# Mutating an antibody against a bacterial KaiB family protein

How can an antibody cover a surface where oily side chains lie among charges of both signs? Burying nonpolar groups is generally favorable, but burying a charge costs it its water, and a polar partner must make up the loss. This site on a bacterial circadian clock protein of the KaiB family poses that problem across helices, strands and loops.

Target sequence: MDTEQGQYVLRLYISGMTSNSRKAIENTKKICDEFLEGHYELEIIDIHQQPIFAKEGQIVAAPTLVKELPPPLRKFIGDMSKTERILAGLDLRKKN

The starting binder is an antibody Fv with heavy (HC) and light (LC) variable domains: VH: EVQLVESGGVLVKPGGSLKLSCAASGFTFGLRAMSWVRQTPEKRLEWVATIPRLSGNPYYTDDVKGRFTVSRDNARNNLFLQMSHLRSEDTGIYYCSRFRFTSGLEFWGRGTTLTVSS VL: DIQMTQSPTSLSVSVGETVTITCRISENILSYVAWYQQKEGKSPQLLVYAESKLYDGVPSRFSGSGSGTQYSLKINSLQSEDFGNYYCQHYFFATFTFGGGTKVEIK

Predicted starting complex, target first:
Amino acid sequence: MDTEQGQYVLRLYISGMTSNSRKAIENTKKICDEFLEGHYELEIIDIHQQPIFAKEGQIVAAPTLVKELPPPLRKFIGDMSKTERILAGLDLRKKN
Amino acid sequence: EVQLVESGGVLVKPGGSLKLSCAASGFTFGLRAMSWVRQTPEKRLEWVATIPRLSGNPYYTDDVKGRFTVSRDNARNNLFLQMSHLRSEDTGIYYCSRFRFTSGLEFWGRGTTLTVSS
Amino acid sequence: DIQMTQSPTSLSVSVGETVTITCRISENILSYVAWYQQKEGKSPQLLVYAESKLYDGVPSRFSGSGSGTQYSLKINSLQSEDFGNYYCQHYFFATFTFGGGTKVEIK
Repeated sequence: MDTEQGQYVLRLYISGMTSNSRKAIENTKKICDEFLEGHYELEIIDIHQQPIFAKEGQIVAAPTLVKELPPPLRKFIGDMSKTERILAGLDLRKKN
Repeated sequence: EVQLVESGGVLVKPGGSLKLSCAASGFTFGLRAMSWVRQTPEKRLEWVATIPRLSGNPYYTDDVKGRFTVSRDNARNNLFLQMSHLRSEDTGIYYCSRFRFTSGLEFWGRGTTLTVSS
Repeated sequence: DIQMTQSPTSLSVSVGETVTITCRISENILSYVAWYQQKEGKSPQLLVYAESKLYDGVPSRFSGSGSGTQYSLKINSLQSEDFGNYYCQHYFFATFTFGGGTKVEIK
């Protein structure tokens, strides 16, 4: 049985490979690797190439990071550079 | 234990249609993205399609757009590949695989062989 | 489209030798890179992901490295069970490109 203990499910929506998109990808990867290693699924969606996902995710700006699981749903807009705000919104504890 | 079992591969004439299946067990199927990858007779690996977790919309390599459709039945742990307008270049071993963004194609099935020939 | 250029296409080596396989990606798009091993008659198996992380159960004689557009898989002190085909793969958002493969065979 595959148990997804503490599993976070995240989607990062970008609009082409812009400077902000690269920053959002880098920052999201860093946060996930440092604070969620082994406990997350991340999907990166380029809404220019897959516009149906923007409608389904109700995305009005890019980049946007969405935490789909665990509930409740959370969205973060921008390049994900404000690590503490992201951690707080993900209900993650800072490490000393 | 994770298991992925592909089925449905047969000999089909060019222009024909075929549906492949992949039965999954040993993990929470609906929470994982799944991929189809094929291996040509020359041993090259070619990505075919990926379907996101839950009810996301699939995306495809350009070569198969308009001819192949991926779907999933999360209640029964099945992944499907509906193929039409088959060409000889579609010949190969078709694998389903569990995809995870952080680790790639983590687990591969045994494959099912499709031959497209006159 | 992203292209992966894998070299060499084949290697003839002896047990105990060190092997290095390289992949070059046509664009630097912050790619995740994985490496797979396929033994004769078997399905591919994940060896290395995220450039340098070993998948569970993979021996430490395997190592991955690289960044940007150039990546390598190294096999230190190759063992008899390591003969087979090796593939690199880029798996960045909706793009899944494999290298052409490297056959590692006994000399």

Residues are numbered sequentially along each chain, not by an antibody convention. All structures and binding changes here come from computation, and none was measured in the lab.

At the start, HC R32 and HC R98 form salt bridges with target D2, while HC R32 and HC R100 pair with target E41. HC F101 rests on target L42 and I44, and the LC loops reach from target M17 to K29. Each step mutates the running best, initially this design, and is compared with it.

## Step 1: LC F93W

What does a larger aromatic ring do in CDR-L3?

Result: Predicted affinity is about the same. LC F93 lies against target I14, M17, I44 and D46. Tryptophan keeps those neighbors and also reaches target Q49, so the extra bulk seems to fit without adding much. The mutation is not kept.

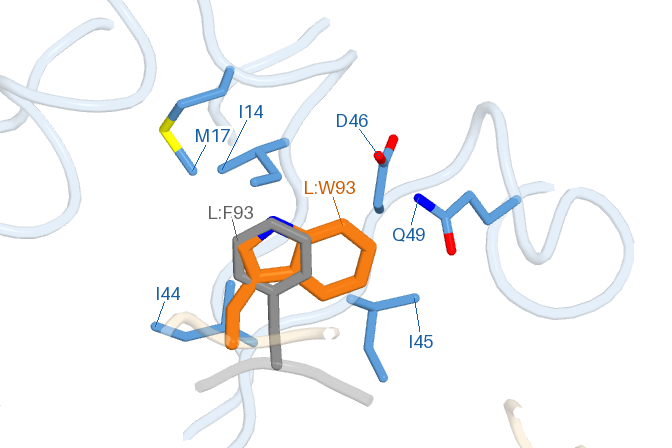
LC F93W near target I14, M17, I44, D46 and Q49, with the old side chain gray, the new one orange and target residues blue. Only one of the repeated predictions is pictured each time, with dashes for its possible hydrogen bonds; a bond that most other predictions lack is treated as absent in the text.

## Step 2: LC N28L

What happens when a polar CDR-L1 residue becomes hydrophobic?

Result: The mutation is predicted to be neutral. Neither asparagine nor leucine touches the target consistently, which probably leaves leucine nothing to bury itself against. LC N28 stays.

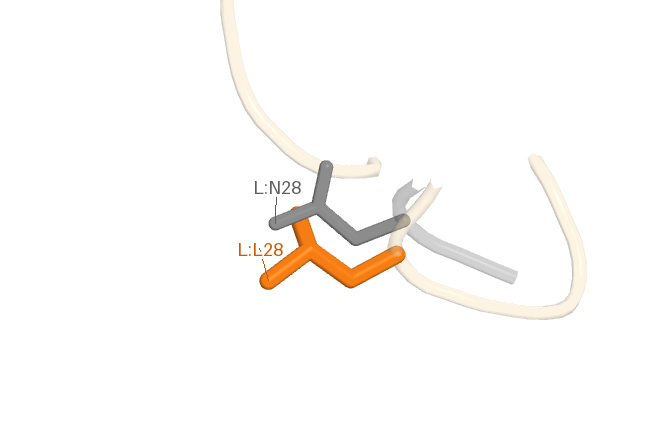
LC N28L, with the old binder laid onto the new pose and no target residue near enough to draw.

## Step 3: HC L31I and HC N57R

How does a reshaped CDR-H1 side chain combine with a positive charge in CDR-H2?

Result: Predicted binding is essentially unchanged. HC L31 has no stable contact, and isoleucine only grazes target E4 and Q7. HC N57 brushes target I52 and F53, whereas arginine lies against them and forms a salt bridge with target E56. These additions bring no net gain, perhaps because exposed ion pairs compete with water. Neither mutation is kept.

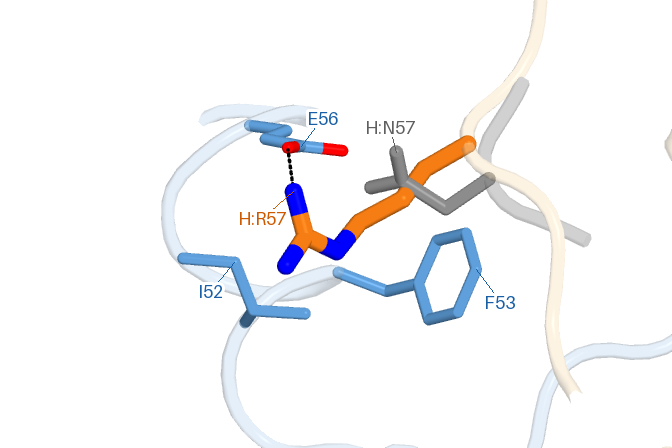
HC N57R beside target I52, F53 and E56.

## Step 4: HC N57Q

What about a longer, uncharged amide at the same position?

Result: The variant is a comparable predicted binder. Glutamine trades the light touch on target I52 and F53 for a backbone hydrogen bond with target Q50. The position appears tolerant of different polar residues, and HC N57 remains.

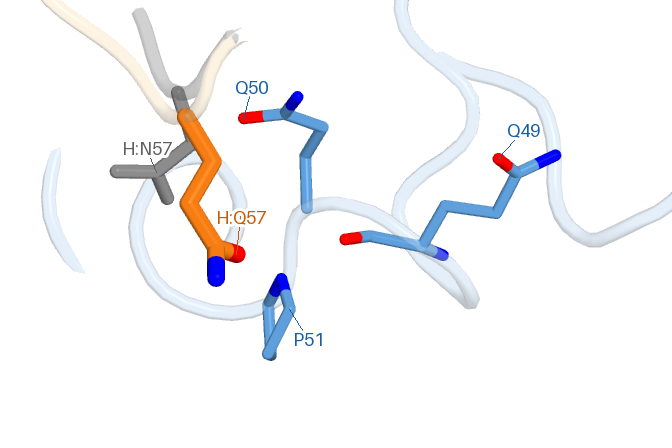
HC N57Q near target Q49, Q50 and P51, with the old binder laid onto the new pose.

## Step 5: LC F92Y

Does a hydroxyl on this CDR-L3 ring matter?

Result: Predicted affinity hardly moves. Phenylalanine contacts target M17 and I25, while tyrosine contacts I25 and I44. One nonpolar neighbor replaces another, plausibly an even trade. LC F92 stays.

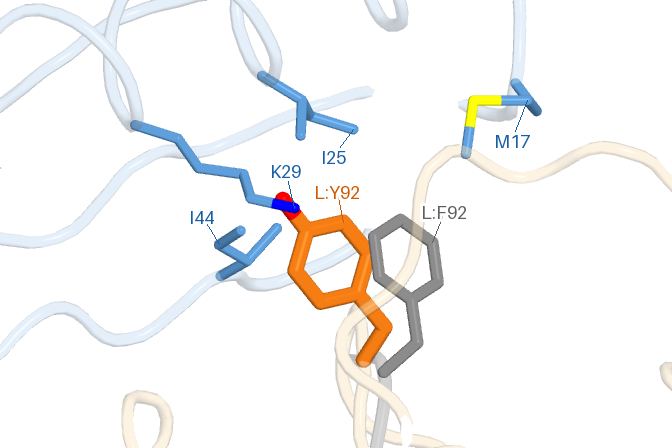
LC F92Y among target M17, I25, K29 and I44.

## Step 6: HC F27R and HC R32Y

What if CDR-H1 swaps the places of a ring and a charge?

Result: The complex is predicted to be about as stable as before. HC F27 touches target D2, but its arginine replacement finds no lasting partner. Tyrosine at HC 32 rests on target E41, giving up the salt bridges to E41 and D2. HC R98 also loses D2, which suggests that this end of the target is a dispensable anchor. The pair is not kept.

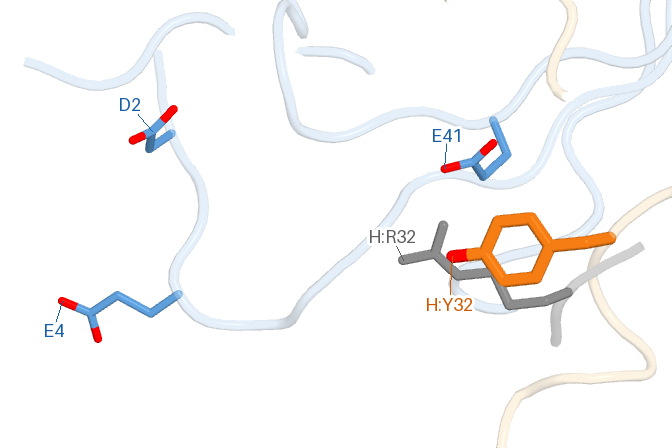
HC R32Y near target D2, E4 and E41.

## Step 7: HC R53G

What follows from removing a side chain in CDR-H2?

Result: There is no clear change in predicted affinity. HC R53 pairs with target E68 but also sits near the positive target R11. Glycine removes both the attraction and the repulsion, which may cancel. It makes a backbone hydrogen bond with R11, and HC L54 settles against target V9. The starting design remains the running best.

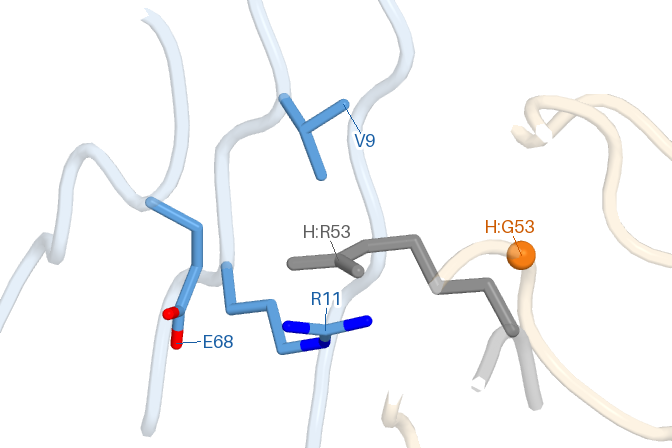
HC R53G near target V9, R11 and E68.

## Step 8: LC Y32D and LC F93H

How do smaller, more polar residues fare in place of these LC rings?

Result: The pair is predicted to stabilize the complex. LC Y32 simply lies against target K29, whereas aspartate adds a salt bridge. Histidine at LC 93 keeps target M17 but loses I14, I44 and D46. Elsewhere, LC E27 pairs with target R22, LC F92 also reaches R22, and HC R98 releases target D2.

Better charge matching is a plausible cause, but this step cannot divide the credit between the mutations. Both enter the running best.

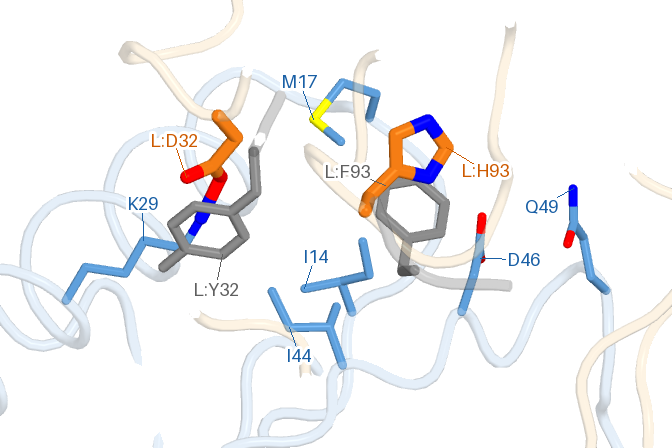
LC Y32D and LC F93H with target I14, M17, K29, I44, D46 and Q49.

## Step 9: HC A33H and HC R100W

What do new rings in CDR-H1 and CDR-H3 do?

Result: Predicted affinity is far lower. Beforehand, HC A33 just brushes target E43 and HC R100 forms a salt bridge with target E41. The variant has no reliable pose, so its contacts are unknown. Crowding or the lost charge could be responsible, and neither mutation can be singled out. Both are dropped.

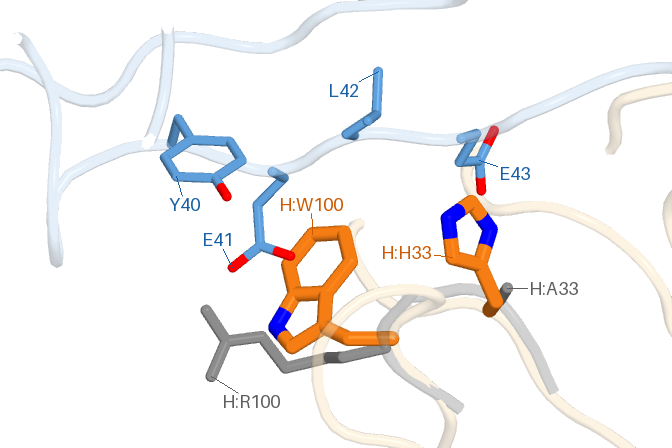
HC R100W and HC A33H near target Y40, E41, L42 and E43, with the variant laid onto the earlier design's pose.

## Step 10: LC L30A

What happens when this CDR-L1 side chain shrinks to a methyl group?

Result: The variant is a poorer predicted binder. Leucine rests against target E26 on a helix, while the alanine variant cannot be placed with confidence. Alanine may be too short to cover the helix surface. LC L30 stays.

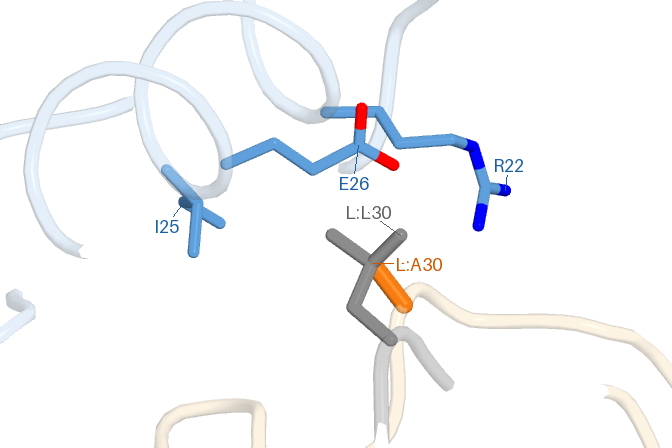
LC L30A near target R22, I25 and E26.

## Step 11: HC P52E

How does a negative charge suit this CDR-H2 position?

Result: It is predicted to destabilize the complex greatly. In the running best, proline contacts target I45 and F53. Glutamate yields no dependable pose, so any explanation is tentative, but it would bring a carboxylate near target E43 and likely be repelled. The mutation is discarded.

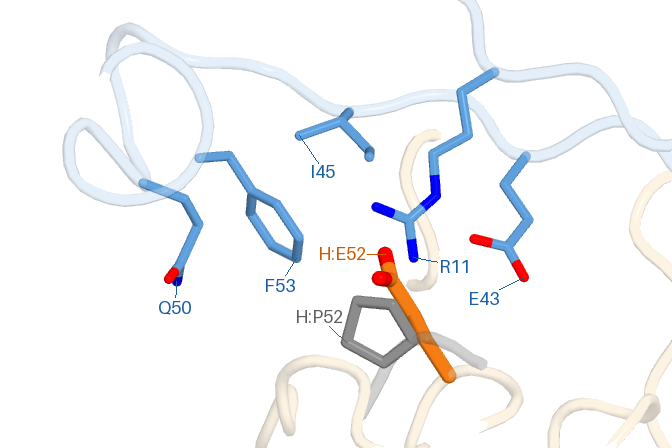
HC P52E near target R11, E43, I45 and F53.

## Step 12: HC P52R

And a positive charge in the same place?

Result: Predicted affinity is higher. Arginine gives up proline's contact with target I45, keeps F53, and forms salt bridges with target E43 and E56, despite lying near target R11. The pose shifts, and HC Y59 now hydrogen-bonds to E43 and lies against E43 and F53. HC R32 loses its salt bridge to target E41, and HC R53 loses backbone hydrogen bonds with R11 and E43.

The contrast with glutamate suggests that charge matters more here than proline's rigidity. HC P52R joins the running best.

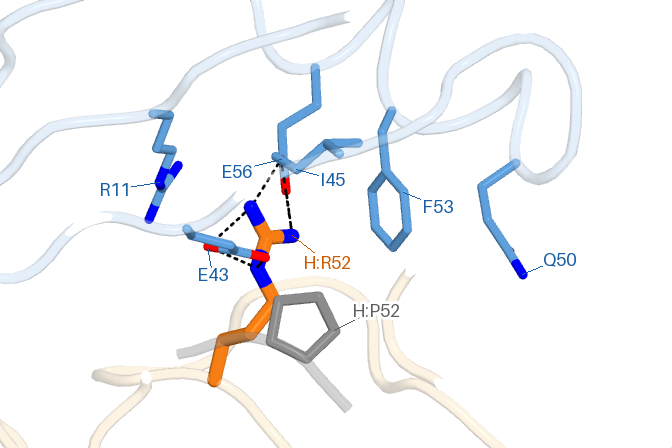
HC P52R among target R11, E43, I45, F53 and E56.

## Step 13: LC D32Y

What does restoring the original tyrosine do now?

Result: The variant is a much poorer predicted binder. Tyrosine contacts target I25, K29 and I44 but gives up the salt bridge with K29. HC Y59 loses its hold on target E43 and LC L30 leaves target M17, although HC R32 regains target E41 and HC F101 meets target L42. In this background, aspartate seems to support a favorable arrangement across both chains. LC D32 stays.

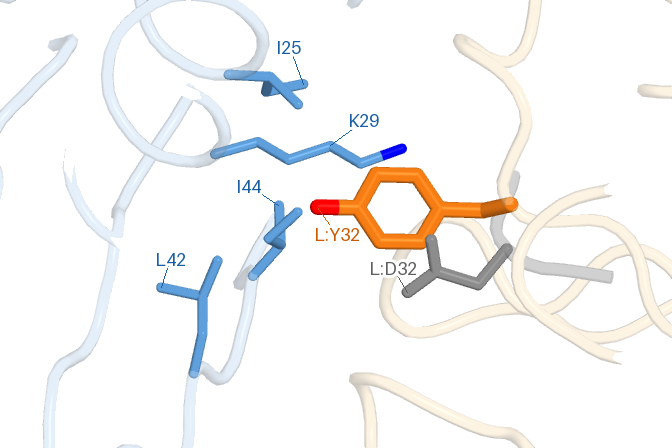
LC D32Y near target I25, K29, L42 and I44.

## Step 14: LC L30F

How does an aromatic ring compare with leucine against the helix?

Result: The mutation is predicted to stabilize the complex. Leucine by now contacts target M17, R22, I25 and E26, with a backbone hydrogen bond to K29. Phenylalanine covers the same residues and lies against K29 in place of that bond. HC T102 gains target L42, while LC N28 loses a backbone hydrogen bond with R22 and LC H93 leaves M17.

Together with the alanine outcome, this suggests that a broad nonpolar face suits the patch, since even charged side chains have oily stems. LC L30F enters the running best.

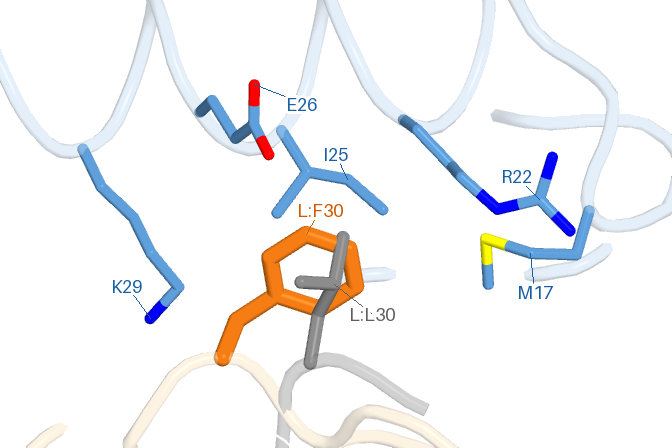
LC L30F against target M17, R22, I25, E26 and K29.

## Step 15: LC D32Y

What does the same reversion do with phenylalanine at LC 30?

Result: Predicted affinity is about level. Tyrosine again sacrifices the salt bridge, contacting target K29 and I44. LC F30 loses K29, and LC H93 gains target D46. Unlike in step 13, no loss is seen at HC Y59. Perhaps LC F30 steadies the pose enough to make the salt bridge dispensable, though the contacts do not establish this. LC D32 is retained.

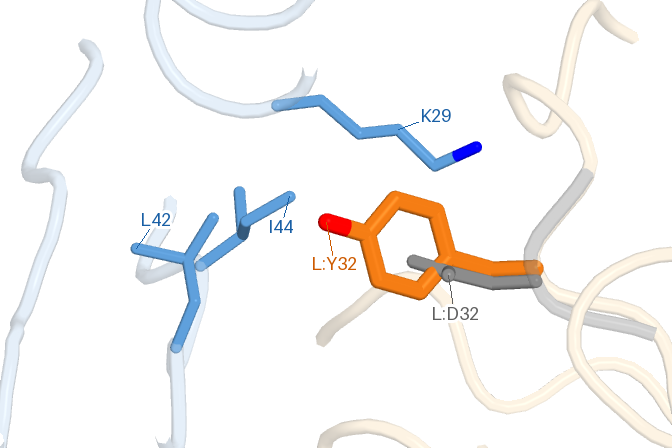
LC D32Y near target K29, L42 and I44.

## The best design

The design from step 14 is the best overall, carrying HC P52R, LC L30F, LC Y32D and LC F93H. Its interface is confidently modelled, and it is a far better predicted binder than the start.

Final sequence: VH: EVQLVESGGVLVKPGGSLKLSCAASGFTFGLRAMSWVRQTPEKRLEWVATIRRLSGNPYYTDDVKGRFTVSRDNARNNLFLQMSHLRSEDTGIYYCSRFRFTSGLEFWGRGTTLTVSS VL: DIQMTQSPTSLSVSVGETVTITCRISENIFSDVAWYQQKEGKSPQLLVYAESKLYDGVPSRFSGSGSGTQYSLKINSLQSEDFGNYYCQHYFHATFTFGGGTKVEIK

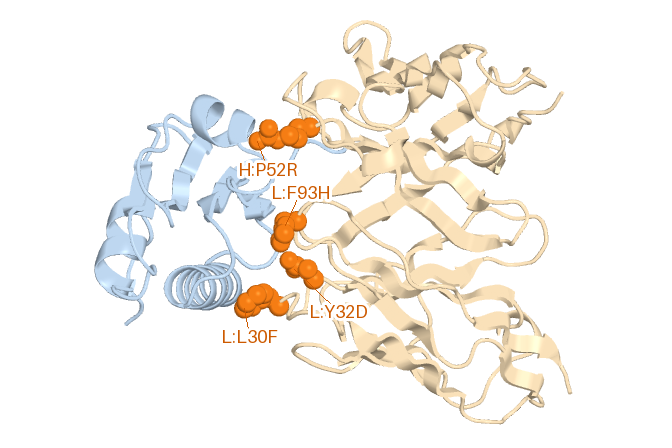
The whole final complex, with the target pale blue, the binder pale orange and the side chains that differ from the start as orange spheres.

## What does this target want?

The predictions favor a large hydrophobic side chain at LC 30, with phenylalanine spanning target M17, R22, I25, E26 and K29. Beside it, an aromatic residue at LC 92 covers target I25 and I44. Aspartate at LC 32 complements target K29, an advantage that is large with LC L30 but fades with LC F30.

On the other chain, they favor arginine at HC 52, pairing with target E43 and E56, while HC Y59 contacts E43 and F53. HC F101 and HC T102 line the strand from target Y40 to E43, and HC R100 and LC K53 pair with target E4 and E37, although none of these binder residues is tested alone.

The predictions argue against glutamate at HC 52, alanine at LC 30, and the combination of HC A33H with HC R100W. The mutations tried at LC 28, HC 53 and HC 57, and tryptophan at LC 93, make little difference, so an added contact alone is no reason to expect tighter binding.